The target is a universal stress protein from Microbacteriaceae: MTEHTPTDPRRVILVGVEGSRPDTVLQQAGELARDLGCELVCAHVDLGRYTVEENPDGSVHSLPLDPDLPELDEDSFDPKLAAQIERVLAPTGVSWSVRALAGEPARALAHLANTLNARMIIVGTHEASLRRGMREFFRSSVAVHLAHRQNRPVLVIPLSPVTDGGALPWE

The starting binder is a nanobody of 117 residues, numbered sequentially along the chain: DVQLVESGGGVVQPGGSLRLSCVASGYTISLGSMGWYRQAPGKEREKVAHIYPDGDTYYADSAKGRFTISRDESKNTVYLQMNSLRPEDTAAYYCRARHYSTGEDYWGQGTLVTVSS

Backbone model:
């Protein structure tokens, strides 16, 4: 990737990142984007906020749902999460950037993917929700909700793989 | 326009110290990470130190214990304090800014550090 920012819409991969454990999803997403010659856009959706304005780059200005919380700076991305993203992605050599979003994750990610004309959307999933049952998995999964809302490929990366050999709910 | 201007380079004897400064204009240094890189003649540019918006730092093995990166947001300036300098530290030193929301890197023109007896 050159120092120039590519503007080809089909050369973007969108990844949704959670604030608590971004490393596994980011490492795999970064390697995939690099291997495909794509840039990686890392989006975090803040469930506690709502969108008041969308910027041209697809990031949003948002306000807290709880009116007792202070307003944050416009377009701010959590600096701790951004630093984690850089530390994980720098060794991959992938071109990447961040977007702060708000509201419901599947809706926010689907909208951003459309704005960017992303090639695919990458999300993590917690294996624990799958172990609690098929109905609970479908209710809570961002990936399932994305498949319902849009047509781009969705790649799911496990956030917490089962390591003790526990049975899946249909086994 | 984004400009990064380095200063503080020069000639120093082994064991000496230098403090490099990087003043940013057209760019607020808290919008991403700031770093120092160096390039000796005939070699590839290498990372020396980084400082992240959360205040965390990174140092290359060759710099640990001798160099300290810091920033002053009120002056929009990043520093590299270099102590116990060695001849192998001789290089052009470059300031780098990574803008997180755009993914763009900005580079200064560099300041020369020469360590010789």
């Amino acid at each position: 990737m050159t120092e120039h920012t590519p503007t080809d819409p089909r050369r973007v991969i969108l990844v949704g990142v959670e604030g608590s454990r971004p490393d596994t999803v980011l490492q795999q997403a970064g390697e995939l984007a690099r291997d495909l010659g794509c840039e990686l856009v890392c989006a975090h959706v803040d469930l506690g906020r709502y969108t008041v304005e969308e910027n041209p780059d697809g990031s949003v200005h948002s306000l807290p749902l709880d009116p007792d919380l202070p307003e944050l700076d416009e377009d701010s991305f959590d600096p701790k999460l951004a630093a984690q993203i850089e530390r994980v992605l720098a060794p991959t050599g992938v071109s990447w950037s961040v977007r702060a979003l708000a509201g419901e994750p599947a809706r926010a990610l689907a909208h951003l993917a459309n704005t960017l004309n992303a090639r695919m959307i990458i999300v993590g999933t917690h294996e624990a929700s799958l172990r609690r049952g098929m109905r609970e998995f479908f209710r809570s999964s961002v990936a399932v909700h994305l498949a319902h809302r849009q047509n781009r490929p969705v790649l799911v990366i496990p956030l917490s793989p089962v390591t003790d050999g526990g049975a899946l709910p249909w086994e | 326009d984004v400009q990064l201007v380095e200063s503080g380079g020069g000639v120093v004897q082994p064991g000496g110290s230098l403090r490099l400064s990087c003043v940013a204009s057209g760019y607020t240094i808290s919008l991403g990470s700031m770093g120092w890189y160096r390039q000796a003649p005939g070699k590839e540019r290498e990372k020396v130190a980084h400082i992240y918006p959360d205040g965390d730092t990174y140092y290359a093995d060759s710099a640990k214990g001798r160099f300290t990166i810091s920033r002053d947001e009120s002056k929009n300036t990043v520093y590299l304090q270099m102590n116990s300098l060695r001849p192998e530290d001789t290089a052009a030193y470059y300031c780098r800014a990574r803008h997180y929301s755009t993914g763009e890197d900005y580079w200064g023109q560099g300041t020369l550090v020469t360590v010789s007896s």

The site joins a target helix, carrying P79, K80, A82, A83, E86 and R87, to a strand running from W96 to R99. Nearby lie the target's N55 and S59, also in strands, and the loop residues D57 and D75. The binder's CDR2 lies against the helix, while CDR3 reaches both helix and strand. All structures and changes in binding described here are computed, and none has been checked by measurement. Each mutant is compared with the parent sequence, the best design up to that point.

The first mutant swaps Y to K at position 52 in CDR2 and S to R at position 101 in CDR3. Y52 rests on the target's A83, E86 and R87, and S101 makes a backbone hydrogen bond to the target's R99. Predicted binding is far worse than that of the parent sequence. No reliable pose emerges, and this mutant alone cannot show which swap is responsible.

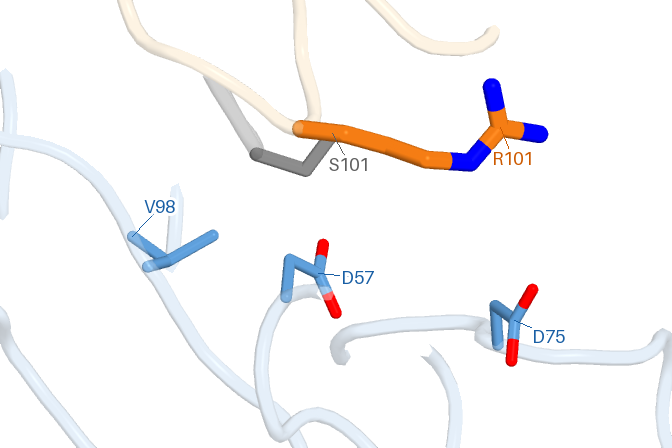
S to R at position 101, laid onto the parent's pose near the target's D57, D75 and V98, with the old side chain gray, the new one orange and target residues blue. Dashes in these pictures mark polar contacts in a single prediction; a bond that most other predictions lack is treated as absent in the text.

Next comes D to T at position 54, where the CDR2 aspartate lies against the target's K80. With this swap, predicted affinity falls. T54 touches both P79 and K80, and the binder's H50 gains a hydrogen bond to E86. The added contacts do not account for the decline, but losing a negative charge near the target's K80 and R87 may.

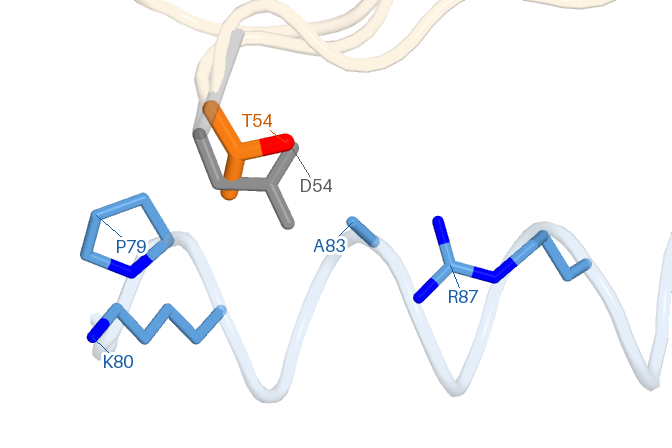
D to T at position 54, with the target's P79, K80, A83 and R87.

Another mutant combines S to K at position 33 with Y to D at position 52. S33, in CDR1, hydrogen-bonds to the target's E86, and Y52 covers the helix around it. The prediction is sharply reduced binding, with no trustworthy pose. Lysine opposite E86 and aspartate near R87 look complementary on paper, but charge pairing may not make up for a changed fit and a missing ring.

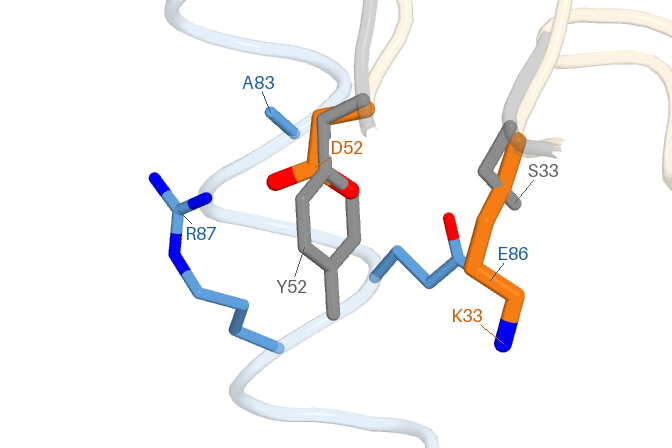
Y to D at position 52 and S to K at position 33, laid onto the parent's pose by the target's A83, E86 and R87.

In CDR3, Y100 sits against the target's A82, E86 and W96, hydrogen-bonds to E86, and pairs backbone to backbone with V98. For Y to T at position 100, the upshot is that modelled binding deteriorates severely. The binder can no longer be placed with confidence. Threonine keeps a hydroxyl but is probably too short to bridge helix and strand as tyrosine does.

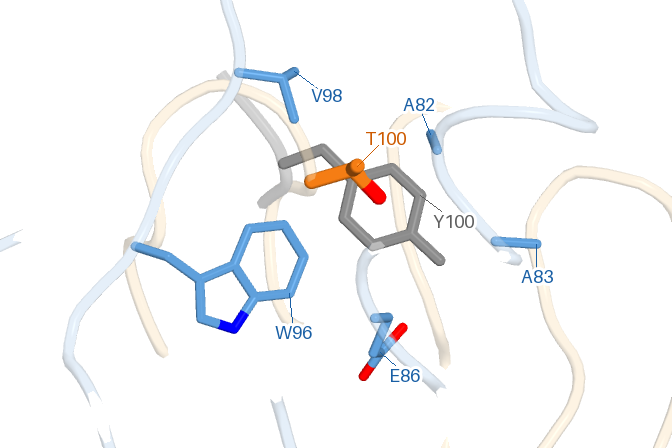
Y to T at position 100, laid onto the parent's pose by the target's A82, A83, E86, W96 and V98.

The binder's R98, also in CDR3, leans on the target's W96 and hydrogen-bonds to its backbone. The mutant with R to L at position 98 is essentially unchanged in predicted binding. Leucine gives up the hydrogen bond but lies against W96 and E86, suggesting that nonpolar contact can serve about as well here. The parent sequence is retained.

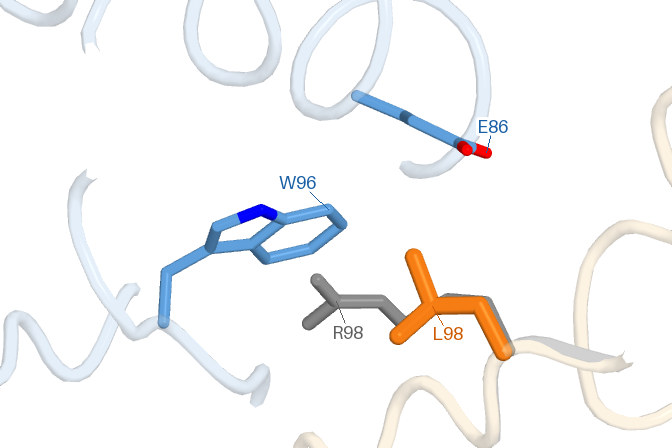
R to L at position 98, with the target's E86 and W96.

S to N at position 33 replaces the hydrogen-bond partner of the target's E86 with a somewhat larger polar residue. Computed binding is far weaker than that of the parent sequence, and no dependable pose is found. Asparagine can also donate a hydrogen bond, so the difficulty is probably one of size or geometry.

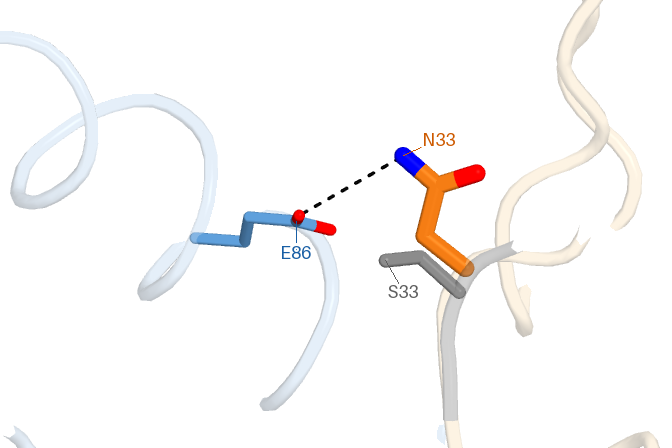
S to N at position 33, with the target's E86.

Y to K at position 52 now appears alone, replacing the ring that covers the target's A83, E86 and R87. Predicted affinity falls steeply, again without a credible pose. This swap is therefore sufficient to explain the first mutant's result. A flexible lysine presumably cannot supply the broad surface of a ring, and it brings positive charge close to R87.

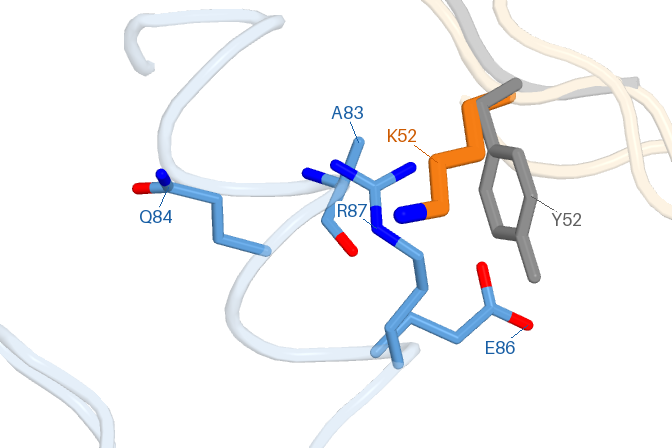
Y to K at position 52, laid onto the parent's pose by the target's A83, Q84, E86 and R87.

The binder's R96, in CDR3, forms a salt bridge with the target's E86. The prediction for R to K at position 96 is enhanced binding. K96 makes no lasting contact with the target, while the binder's H50 gains a hydrogen bond to E86. The slimmer side chain may let the other partners of E86 settle around it, although the H50 bond cannot be the whole explanation, since it also appears with T54. This mutant becomes the parent sequence.

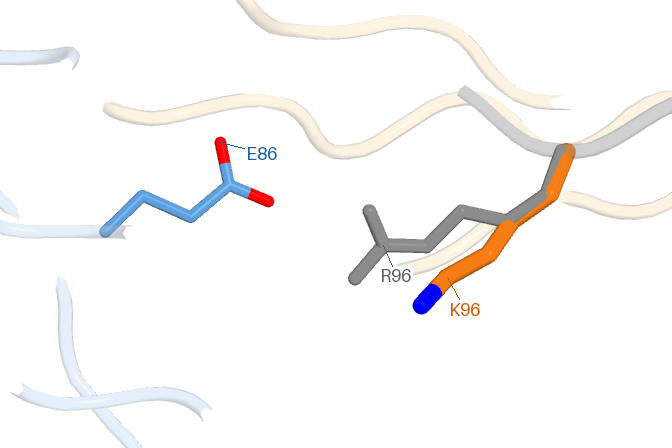
R to K at position 96, with the target's E86.

The following mutant pairs S to A at position 33 with S to F at position 101. These serines bond to the target's E86 and, through backbone, to R99, respectively. In the model, binding deteriorates badly and no convincing pose remains. Alanine has no hydroxyl to offer E86, and phenylalanine brings a nonpolar ring near acidic target residues, so either could be responsible.

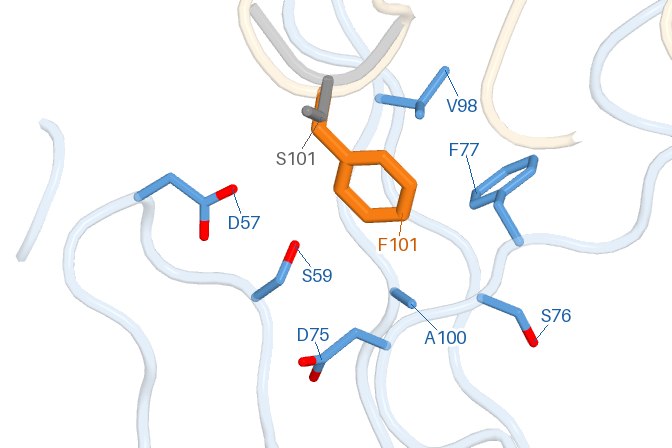
S to F at position 101, with target residues including D57, S59, D75, F77 and V98.

S to R at position 101 returns as a single swap, at a serine whose only contact is the backbone bond to the target's R99. Predicted binding is improved. R101 keeps that bond and adds a salt bridge with the target's D57 and a hydrogen bond to S59. Its length and charge appear to reach partners that serine cannot, a benefit that Y to K at position 52 may have masked earlier. The swap is carried forward.

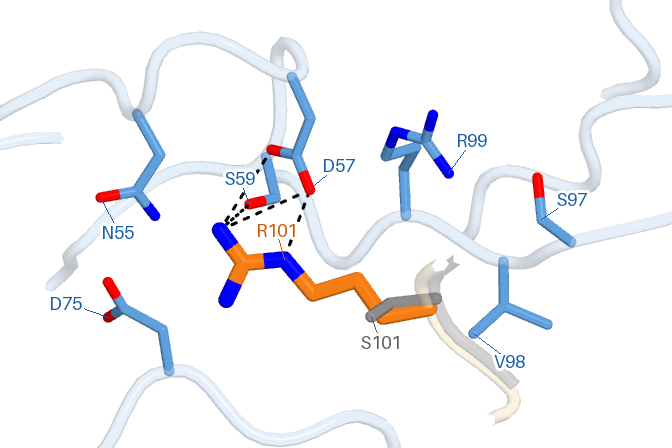
S to R at position 101, with target residues including N55, D57, S59 and R99.

P to A at position 53 alters a CDR2 residue that touches the target's P79. Modelled binding is better than that of the parent sequence. A53 still touches P79, and the binder's H50 now also rests against E86. Removing proline's backbone constraint may let the loop seat itself more comfortably on the helix. A53 joins the parent sequence.

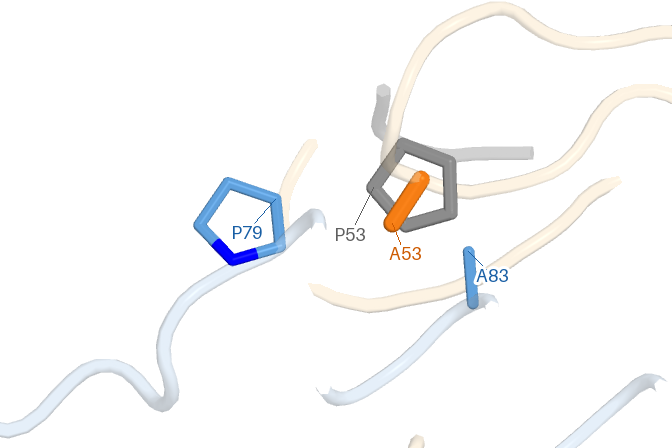
P to A at position 53, with the target's P79 and A83.

R to K at position 98 revisits the residue that lies on the target's W96 and bonds to its backbone. Predicted affinity holds. Lysine reproduces both interactions, which, together with the leucine result, suggests that arginine's guanidinium group is dispensable. The parent sequence keeps R98.

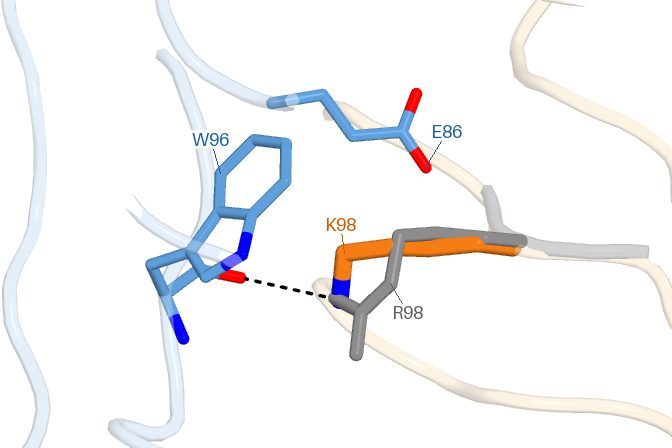
R to K at position 98, with the target's E86 and W96.

Two CDR3 swaps come together, R to S at position 98 and Y to N at position 100. Both original residues touch the target's W96, and Y100 also engages A82, E86 and V98. The calculation calls for greatly reduced binding. S98 has no persistent contact, and N100 only touches V98 and keeps the backbone pairing with it. The swaps cannot be separated, but backbone pairing seems insufficient once both side chains leave W96.

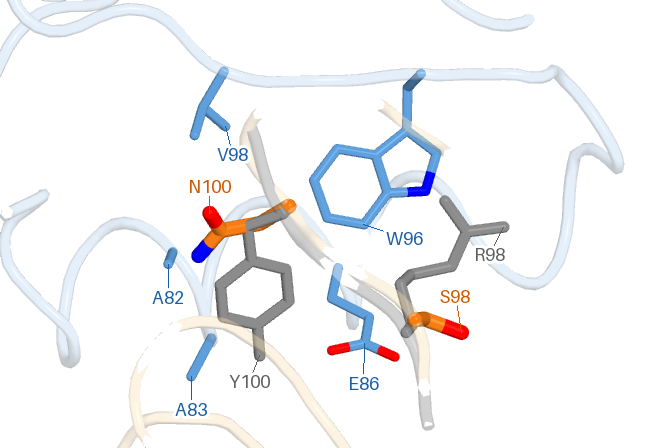
Y to N at position 100 and R to S at position 98, with the target's A82, A83, E86, W96 and V98.

S to K at position 33 is next combined with H to A at position 50, in CDR2. Both original residues hydrogen-bond to the target's E86, and H50 also presses against it. Here predicted binding deteriorates drastically, leaving no reliable pose. Shrinking H50 apparently does not make a usable home for lysine, and the mutant gives up both residues' original bonds to E86.

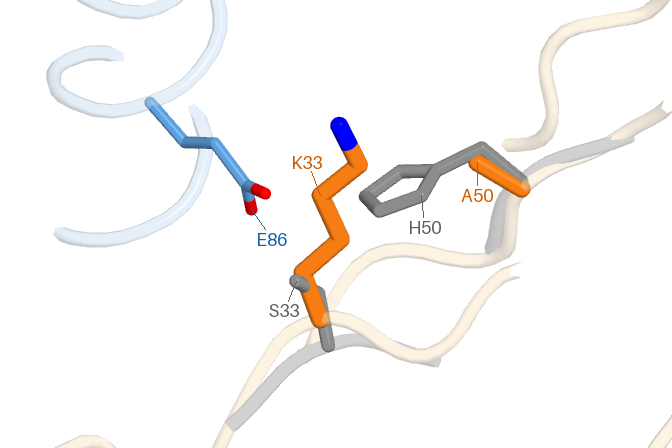
S to K at position 33 and H to A at position 50, laid onto the parent's pose by the target's E86.

Another mutant carries D to G at position 56 and R to F at position 98. D56, in CDR2, forms a salt bridge with the target's R87, and R98 lies on W96 and bonds to its backbone. In computed binding, this mutant is improved. G56 only grazes R87, F98 rests on W96, and H50 loses its packing against E86. Aromatic contact with tryptophan may help, as may glycine's backbone freedom, but neither swap is tested alone. Both enter the parent sequence.

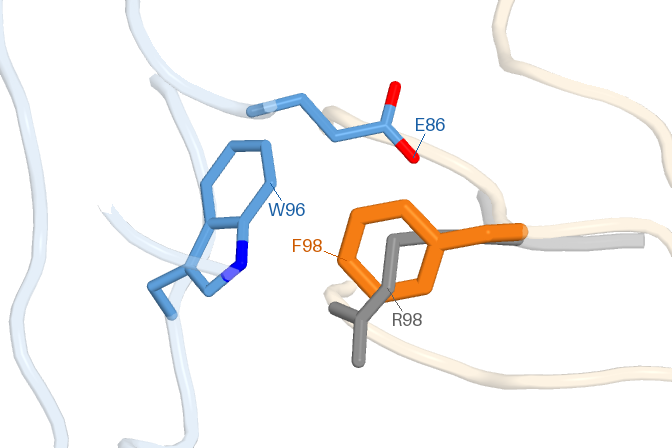
R to F at position 98, with the target's E86 and W96.

In CDR1, L to H at position 31 accompanies S to H at position 33. L31 has no regular target contact, whereas S33 bonds to E86. Binding is expected to be much worse than that of the parent sequence. H31 reaches the target's D75, and H33 both bonds to E86 and lies against it, but the binder's H50 loses its own bond there. A ring at position 33 may crowd out that partner, though H31 could also contribute.

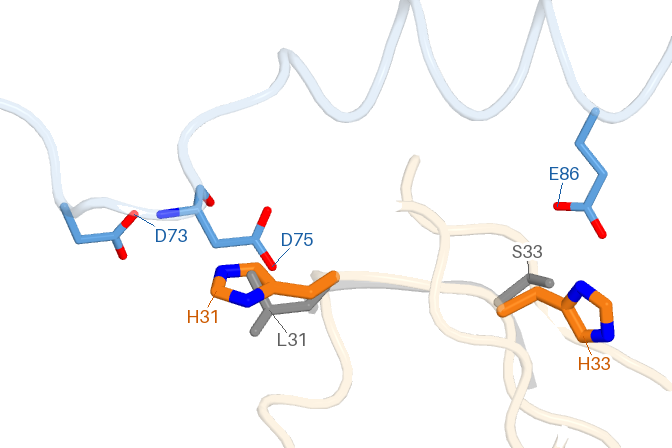
S to H at position 33 and L to H at position 31, with the target's D73, D75 and E86.

D to M at position 54 is paired with Y to F at position 100. In the current parent sequence, D54 touches the target's K80 and A83 and forms a salt bridge with R87, while Y100 spans A82, E86, W96 and V98. With these swaps, predicted affinity drops sharply. The binder adopts a different pose, with M54 against the target's H44 and D78, and F100 against L47 and G48. The lost carboxylate and hydroxyl may both have helped to fix the original orientation.

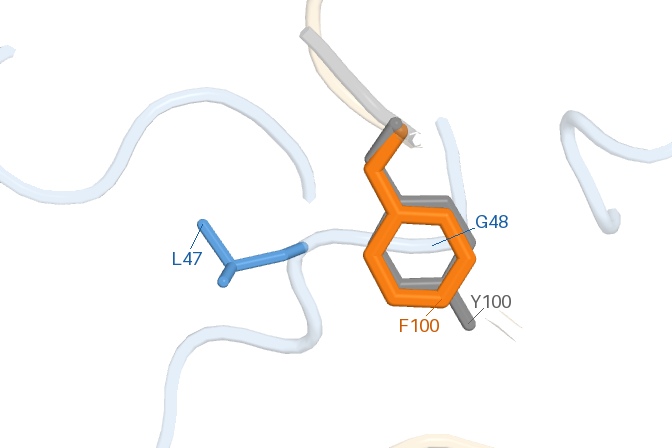
Y to F at position 100, with the parent laid onto the mutant's pose by the target's L47 and G48.

D to Y at position 54 comes with R to H at position 101. D54 pairs with the target's R87, and R101 engages D57, S59 and R99. The prediction is heavily reduced binding, with no secure pose. Tyrosine lacks the negative charge and histidine is shorter and mostly neutral, so salt bridges on both sides of the site are probably lost, though their shares are unknown.

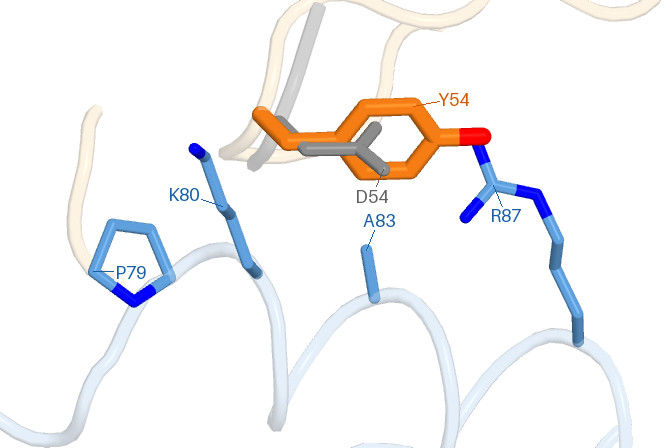
D to Y at position 54, laid onto the parent's pose by the target's P79, K80, A83 and R87.

The best design overall carries P to A at position 53, D to G at position 56, R to K at position 96, R to F at position 98 and S to R at position 101. It has a confidently modelled interface and is predicted to bind far better than the starting nanobody: DVQLVESGGGVVQPGGSLRLSCVASGYTISLGSMGWYRQAPGKEREKVAHIYADGGTYYADSAKGRFTISRDESKNTVYLQMNSLRPEDTAAYYCKAFHYRTGEDYWGQGTLVTVSS

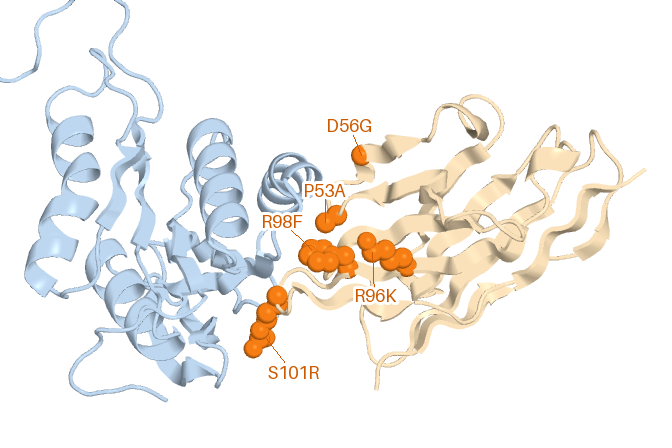
The whole final complex, with the target pale blue, the binder pale orange and the side chains that differ from the start shown as orange spheres.

The predictions favor a binder organized around the target's E86, with hydrogen bonds from a small serine at position 33, histidine at 50 and tyrosine at 100. They favor the tyrosine rings at binder positions 52 and 100, one covering the helix and the other bridging helix and strand while its backbone pairs with the target's V98. On the flanks, they prefer aspartate at 54 for the target's K80 and R87, and arginine at 101 for its D57 and S59. Alanine is preferred to proline at binder position 53, and lysine to arginine at 96. Position 98 accepts varied side chains large enough to lie on the target's W96, with phenylalanine favored in company with glycine at 56.

The changes to avoid, on these predictions, are enlarging the binder's S33, replacing either tyrosine with a smaller or charged residue, and removing the charge at position 54. A salt bridge need not be kept merely because it exists, since the best design does without those made by the binder's original R96 and D56.